A phenylalanine sits midway along a strand at the binding site of this target, Toll-like receptor 4 from Bursaphelenchus xylophilus, with a short helix and loops nearby. The structures and binding effects described here are all computed, and would need experiments to confirm them.

The target, possibly a single domain of the receptor: LITSIASSPRAQDVRTLIFHCSEPLGHVLATPASPIEELTLSNCGISSITIGKSHTGTALKHLDLSKNNLTTVPYFGYLPELTELDLADNSIRSIREGSFTFNEKLETIDLSRNNIKRIELNAFERPLKKITLDENLKVVCDKDWPLFLRYATKNNVEWSLPGSNDVQCDSE

The starting 68-residue minibinder: MEIELYINPNASKEKVDEIMEYISKFTKKNGVRTITLIVDKESDGKIVLKEGEKELELSVEEFKKLLE

Predicted starting complex, target first:
């Protein structure tokens, strides 16, 4: 596991960790400690990730988990400073209620190119500035889709899902 | 200046923590804020320092001596 690198209390001037993986990592435990502000684990074959609690504090603002094999949204409650989250190009199927309850500073989420078919009521409890949903067209067929639209309108959320008006939903 | 660390995905926590301690000393001295980690089981234990077109490839032991 690569968790040791992200948890080192002695990386006092390092703000950015970028991983380049020649092999899939599978299951990752990461504890990004202060002063790390950016962590890129893109295209690393990650099937699941656990974000551990740092005893020395956390400063992570930008987390890039794009281009992995995630099927669910990981728990990010130990990242209270998180402002940008990239989950694009995974296999996430839904956004559950409370997924971001503890991410009070979160502003943008990229969920493009997933397999999202449902966004639950209160999935996004706080007003985000931007949510990118490109290439998750089946989400518009879910009974809760109008609730997302009301949330986005009420909170002036910038969001995108090109082609959503042309979706033919399964009658079954 | 850029610093790249080649690590084995199965490296022990103790080995990684030790290497990162030295990297932190280097980055603090030289004002480097970004570390690129190359996860590669065949090249483990290599540090590459890049400045422009010049590269200096060091073993972990050579890197440690640079900082002592």
């Amino acid at each position: 596991l690569i968790t040791s690198i992200a948890s080192s209390p002695r990386a006092q001037d390092v703000r950015t960790l970028i991983f380049h993986c020649s092999e899939p990592l599978g299951h990752v435990l990461a504890t990004p400690a202060s002063p790390i502000e950016e962590l890129t684990l893109s295209n690393c074959g990650i099937s699941s990730i656990t974000i551990g609690k740092s005893h020395t504090g956390t400063a992570l603002k930008h987390l890039d988990l794009s281009k992995n094999n995630l099927t669910t949204v990981p728990y990010f409650g130990y990242l209270p400073e998180l402002t940008e989250l990239d989950l694009a190009d995974n296999s996430i199927r839904s956004i559950r209620e409370g997924s971001f309850t503890f991410n009070e500073k979160l502003e943008t989420i990229d969920l493009s190119r997933n397999n999202i078919k449902r966004i639950e009521l209160n999935a996004f409890e706080r007003p985000l500035k931007k949510i990118t949903l490109d290439e998750n067209l089946k989400v518009v067929c879910d009974k809760d889709w109008p609730l997302f639209l009301r949330y986005a309108t009420k909170n002036n959320v910038e969001w995108s899902l090109p082609g959503s008006n042309d979706v033919q939903c399964d009658s079954e | 200046m850029e610093i790249e660390l080649y690590i084995n995905p199965n490296a022990s926590k103790e080995k990684v923590d030790e290497i990162m301690e030295y990297i932190s000393k280097f980055t603090k001295k030289n004002g480097v804020r970004t570390i690129t980690l190359i996860v590669d089981k065949e090249s483990d234990g290599k540090i590459v320092l890049k400045e422009g077109e010049k590269e200096l490839e060091l073993s972990v032991e050579e890197f440690k001596k640079l900082l002592e």

The binder pairs its second strand with the target strand running through F19, and rests its first helix alongside. Each round makes replacements in the parent, the best design so far, and is judged against it.

What is the binding verdict on P9Q with S24R? The binder's loop residue P9 grazes target L1 and E23, while its helix residue S24 leans on target A11 and hydrogen-bonds to the backbone of R10 and Q12. It is unfavorable: weaker predicted binding, with no reliable placement on the target. Arginine may be too bulky and positive beside target R10, but losing the rigid proline could also matter.

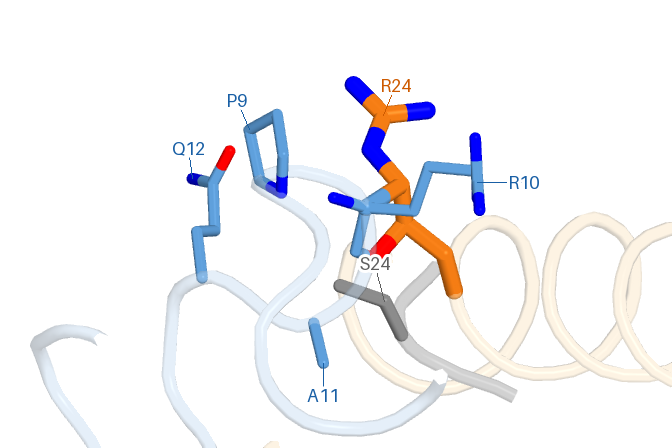
S24R near target P9, R10, A11 and Q12, with the old side chain in gray, the new in orange and target residues in blue. In every panel, a dashed line is a polar contact in that particular model; the discussion ignores those that don't recur across predictions.

Would T27L, at a helix threonine that brushes target V14, be expected to bind less well than the parent? No, comparable binding is predicted. Leucine also only brushes V14, so its greater hydrophobicity probably goes unused.

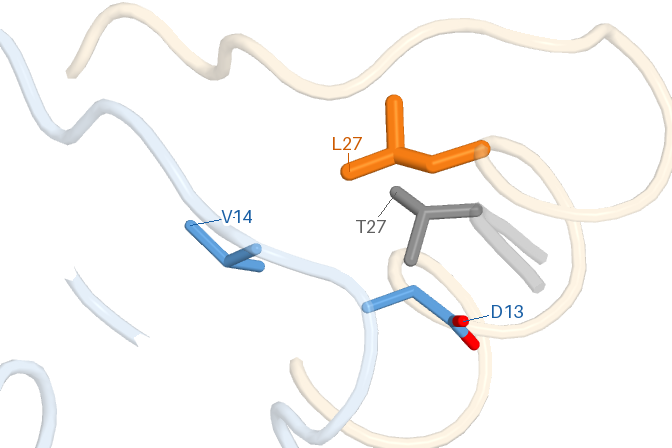
T27L near target D13 and V14.

In the binder's pairing strand, I35 rests against target V14 and L17 and makes backbone hydrogen bonds with T16 and I18. Would I35M hurt the grip? No, predicted binding holds steady. Methionine gives up V14 but keeps L17 and the backbone bonds, and seems an adequate hydrophobic substitute.

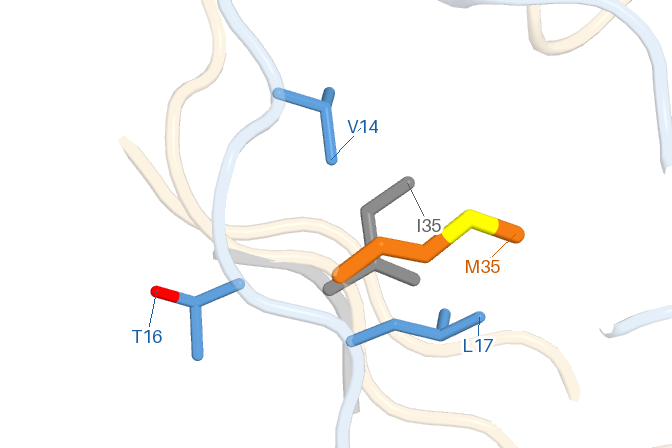
I35M beside target V14, T16 and L17.

Say we introduce K41H, at a loop lysine that forms a salt bridge with target E23. Gain, loss or no real change? No real change is predicted. Histidine stays against E23 and hydrogen-bonds to it, which may make up for the salt bridge.

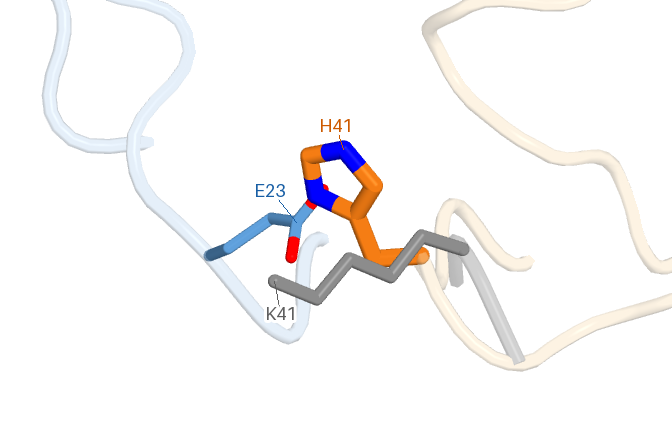
K41H beside target E23.

The binder's strand residue L37 contacts target I5 and F19, with backbone bonds to I18 and H20. Is L37A bad news for binding? No, it is predicted to be good news. Alanine loses I5 but keeps F19 and the backbone bonds, while binder T36 takes over from T34 against target I18. A smaller side chain may let the strands settle together in this parent, though the contacts do not establish that. L37A is carried forward.

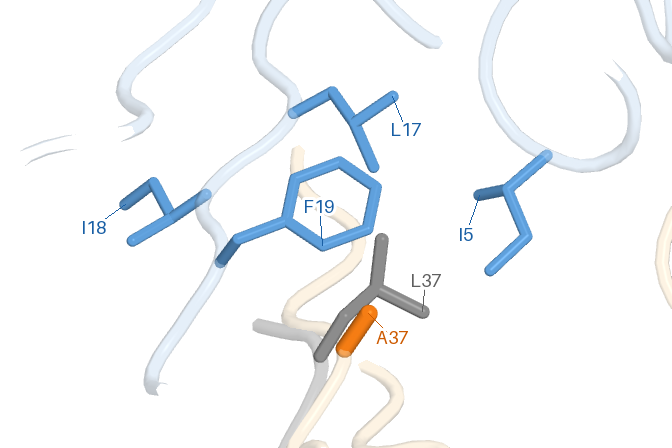
L37A among target I5, L17, I18 and F19.

What is the verdict on K28L with V39N? Binder K28, in the helix, touches target Q12; V39, in the strand, touches target L1 and C21 and pairs with the backbone of H20 and S22. It is unfavorable: much weaker predicted binding, and no dependable bound arrangement. A polar asparagine in nonpolar surroundings is a plausible cause, but neither replacement is tested alone.

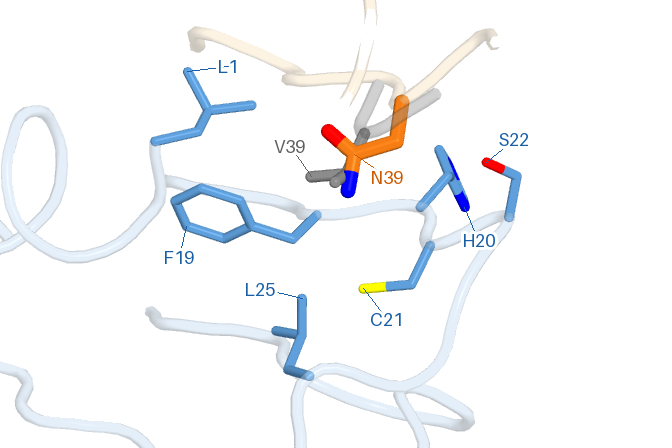
V39N among target L1, F19, H20, C21, S22 and L25.

Would I35T, replacing the isoleucine against target V14 and L17, be expected to bind less well than the parent? Yes, weaker binding is predicted. Threonine keeps L17 and its backbone bonds but loses V14, and binder R33 loses its backbone bonds to target R15 and T16. Since methionine loses V14 harmlessly, threonine's smaller size and polar hydroxyl are likelier explanations.

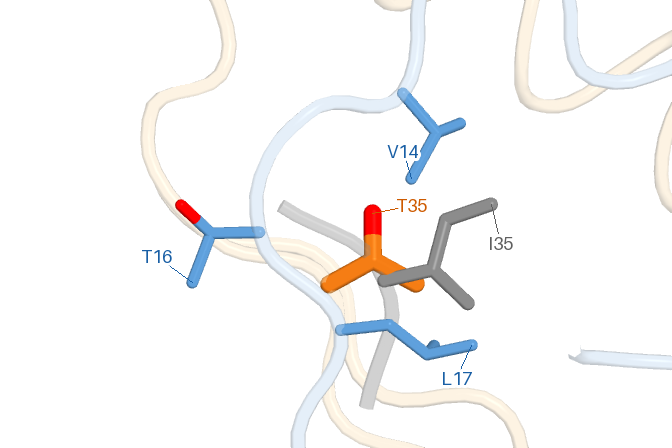
I35T beside target V14, T16 and L17.

Would I35L, at that same isoleucine facing target V14 and L17, hurt the grip? No, it is predicted to improve it. Leucine keeps both contacts and the strand pairing, and binder M20 now reaches target A11. Branching farther from the backbone may fit this hydrophobic patch better. I35L joins L37A in the parent.

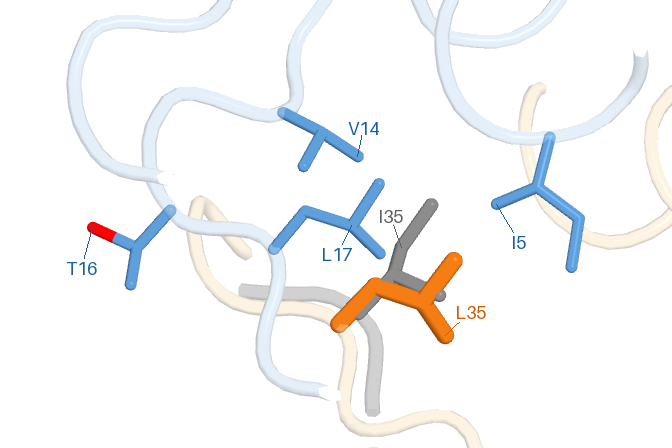
I35L among target I5, V14, T16 and L17.

Say we combine E21A, at a helix glutamate lying against target R10, with V32A, at a loop valine skimming target D13. Gain, loss or no real change? A loss is predicted. A21 has no lasting target contact, and A32 merely skims D13 and V14. The lost R10 contact may matter, though trimming the valine could contribute too.

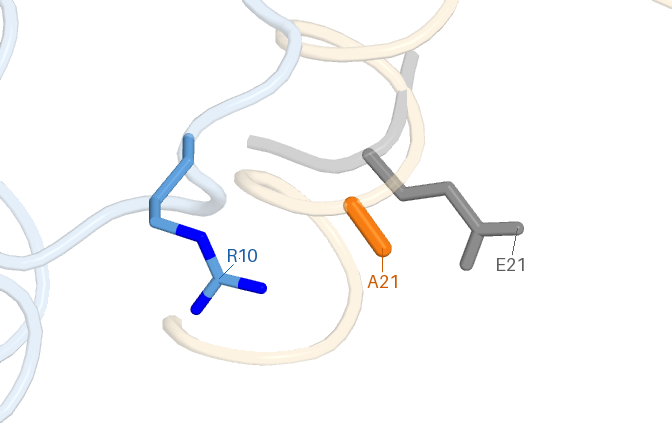
E21A near target R10.

Is E21Q, at the same glutamate against target R10, bad news? The prediction is neither good nor bad. Glutamine keeps the contact, suggesting that a neutral side chain of similar length serves as well as a charged one.

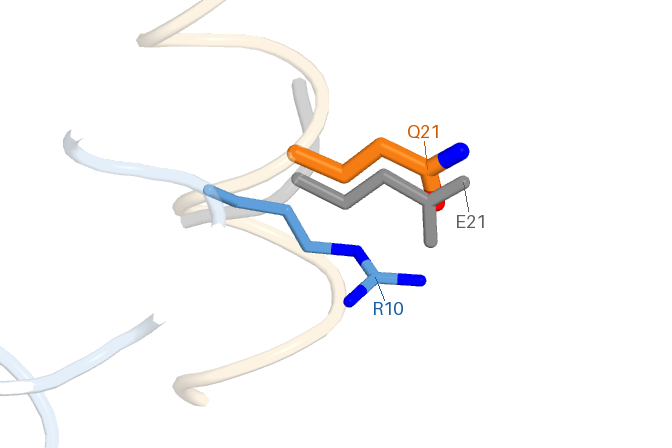
E21Q near target R10.

What is the verdict on S24G with V39L? In this parent, binder S24 hydrogen-bonds to the backbone of target R10, and V39 contacts target F19 and C21. It is favorable: stronger predicted binding. Glycine only grazes R10 and A11, while leucine keeps the backbone pairing and touches target L1, F19 and L25. The binder's helix also gains contacts, through V16 with target L1 and T27 with target V14, though M20 leaves A11. Leucine may fill its hydrophobic pocket better, and glycine may let the helix shift, but their effects cannot be separated. Both are carried forward.

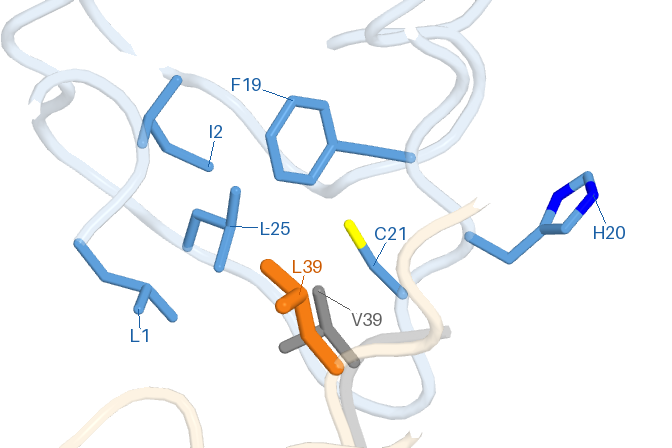
V39L among target L1, I2, F19, H20, C21 and L25.

Binder T36 lies across target I18 and H20 on the strand, and K41 touches target E23 with a backbone hydrogen bond. Would T36V with K41E be expected to bind less well than the parent? Yes, weaker binding is predicted. These contacts all survive, but E41 puts a negative charge beside E23. Repulsion is a reasonable suspect, although the loss of threonine's hydroxyl cannot be excluded.

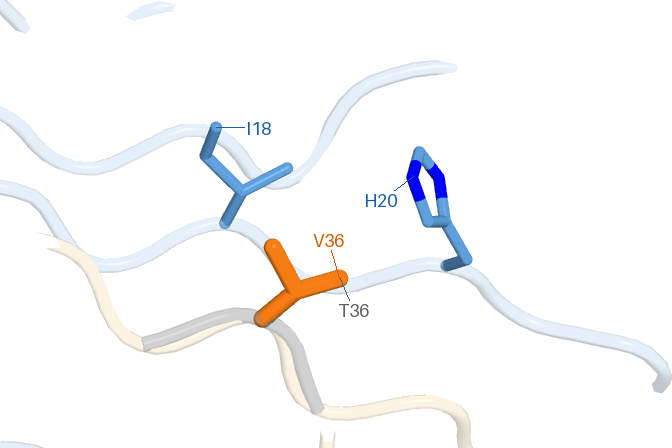
T36V beside target I18 and H20.

Would L35G, replacing the leucine against target V14 and L17, hurt the grip? Yes, it is predicted to weaken it greatly. The backbone bonds remain, but both side-chain contacts vanish and binder M20 leaves target S8. Glycine probably leaves a cavity and makes the strand more flexible.

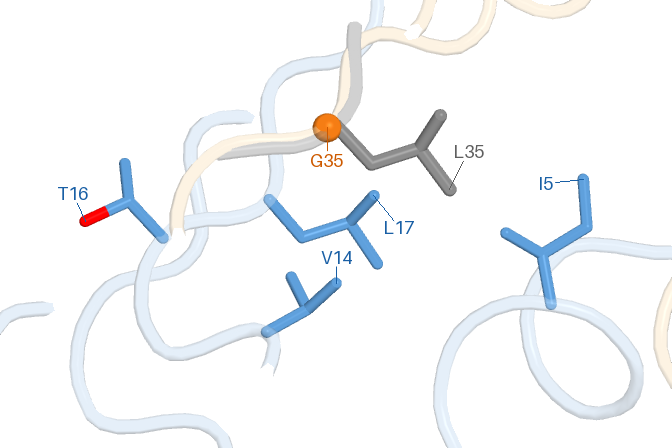
L35G among target I5, V14, T16 and L17.

Say we introduce D40S, at a strand aspartate that touches target S22 and lies near the like charge of E23. Gain, loss or no real change? No real change is expected. Serine makes only glancing contact with either, so any relief from repulsion may be offset by the lost contact.

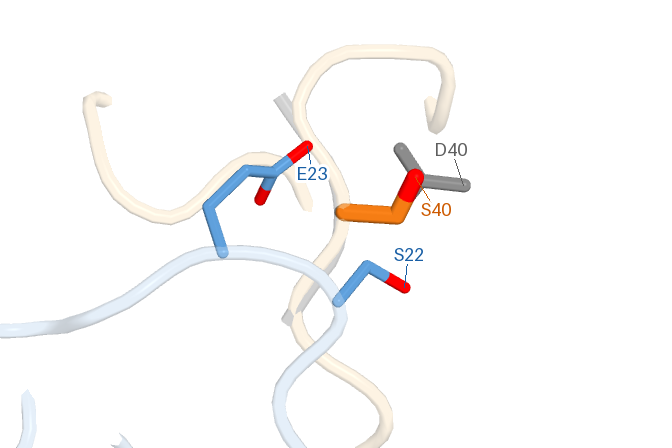
D40S near target S22 and E23.

Is K29R, at a helix lysine with no persistent target contact, bad news? It is predicted to be neither good nor bad. Arginine keeps the charge and likewise stays clear of the target, which probably explains the indifference.

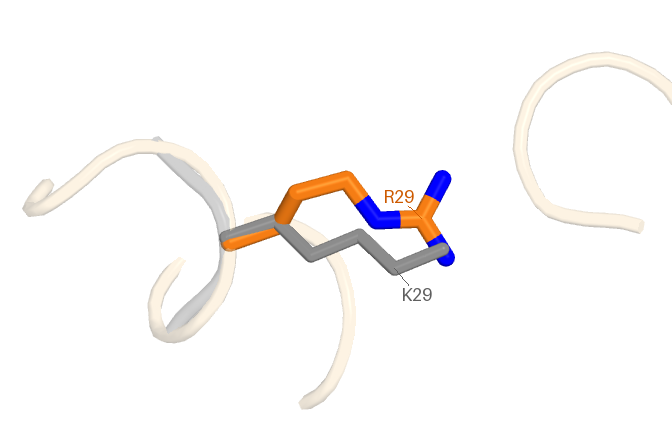
K29R, with no target residue close enough to be drawn.

What is the verdict on D17E with D40S? Binder D17, in the helix, grazes target S4, and D40 touches target S22 near E23. It is indifferent: no real change in predicted binding. E17 just reaches target R10, and S40 again brushes S22 and E23, contacts apparently too light to matter.

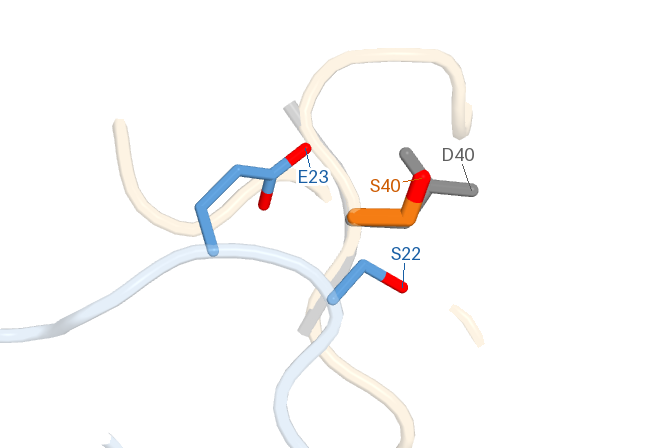
D40S near target S22 and E23.

Would L35Q, at the leucine contacting target V14 and L17, be expected to bind less well than the parent? Yes, much weaker binding is predicted. Glutamine keeps both contacts and the backbone bonds, though binder M20 loses target S8. Filling the space seems insufficient: an amide buried among hydrophobic side chains probably gives up water without finding new hydrogen-bond partners.

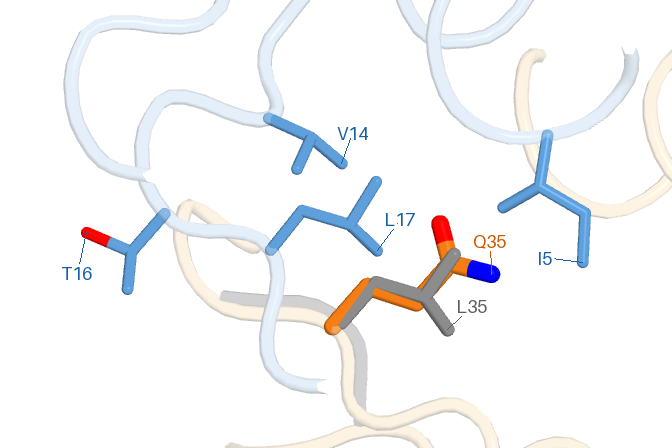
L35Q among target I5, V14, T16 and L17.

Would A37L, restoring leucine where alanine touches target F19, hurt the grip? No, predicted binding holds steady. Leucine regains target I5 and keeps F19 and the backbone bonds. Alanine's earlier advantage may therefore depend on its surroundings, since binder positions 24, 35 and 39 have since changed. The parent keeps A37.

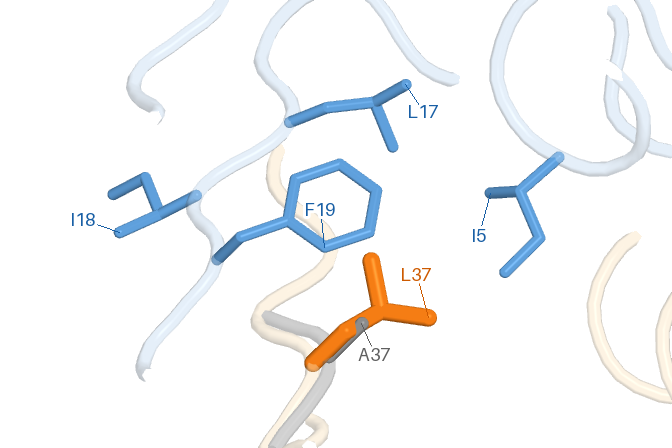
A37L among target I5, L17, I18 and F19.

The best design carries S24G, I35L, L37A and V39L. It has a confidently modelled interface and is predicted to bind far better than the starting design.

Its sequence: MEIELYINPNASKEKVDEIMEYIGKFTKKNGVRTLTAILDKESDGKIVLKEGEKELELSVEEFKKLLE

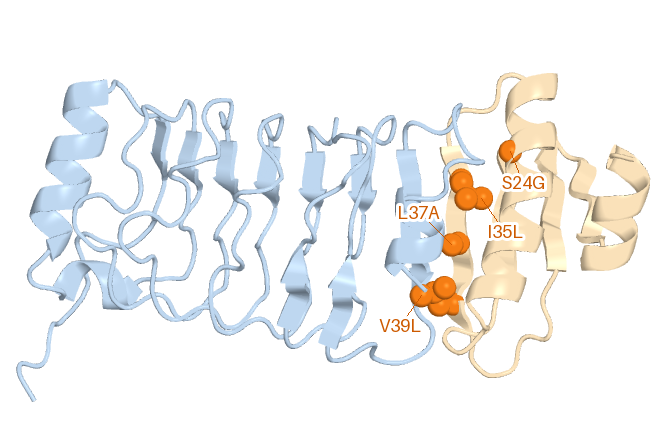
The final complex, with the target in pale blue, the binder in pale orange and side chains that differ from the start as orange spheres.

The predictions favor a binder strand paired with the target backbone from R15 to S22, through binder positions 33, 35, 37 and 39. Position 35 has the clearest requirement: a sizeable hydrophobic side chain against target V14 and L17. Leucine does best, isoleucine and methionine are serviceable, and threonine, glutamine and glycine are to be avoided. Position 37, against target F19, takes alanine or, in the final setting, leucine. At position 39, leucine is favored among target L1, F19 and L25, though only tested together with G24.

The binder's helix adds nonpolar cover, with V16 and M20 against target L1, S4, I5 and S8. The edges are more forgiving, accepting glutamate or glutamine at binder position 21, aspartate or serine at 40, and lysine or histidine at 41. On the less certain evidence of paired replacements, the predictions also argue against arginine at 24, alanine at 21, asparagine at 39, and a negative charge at 41 facing target E23.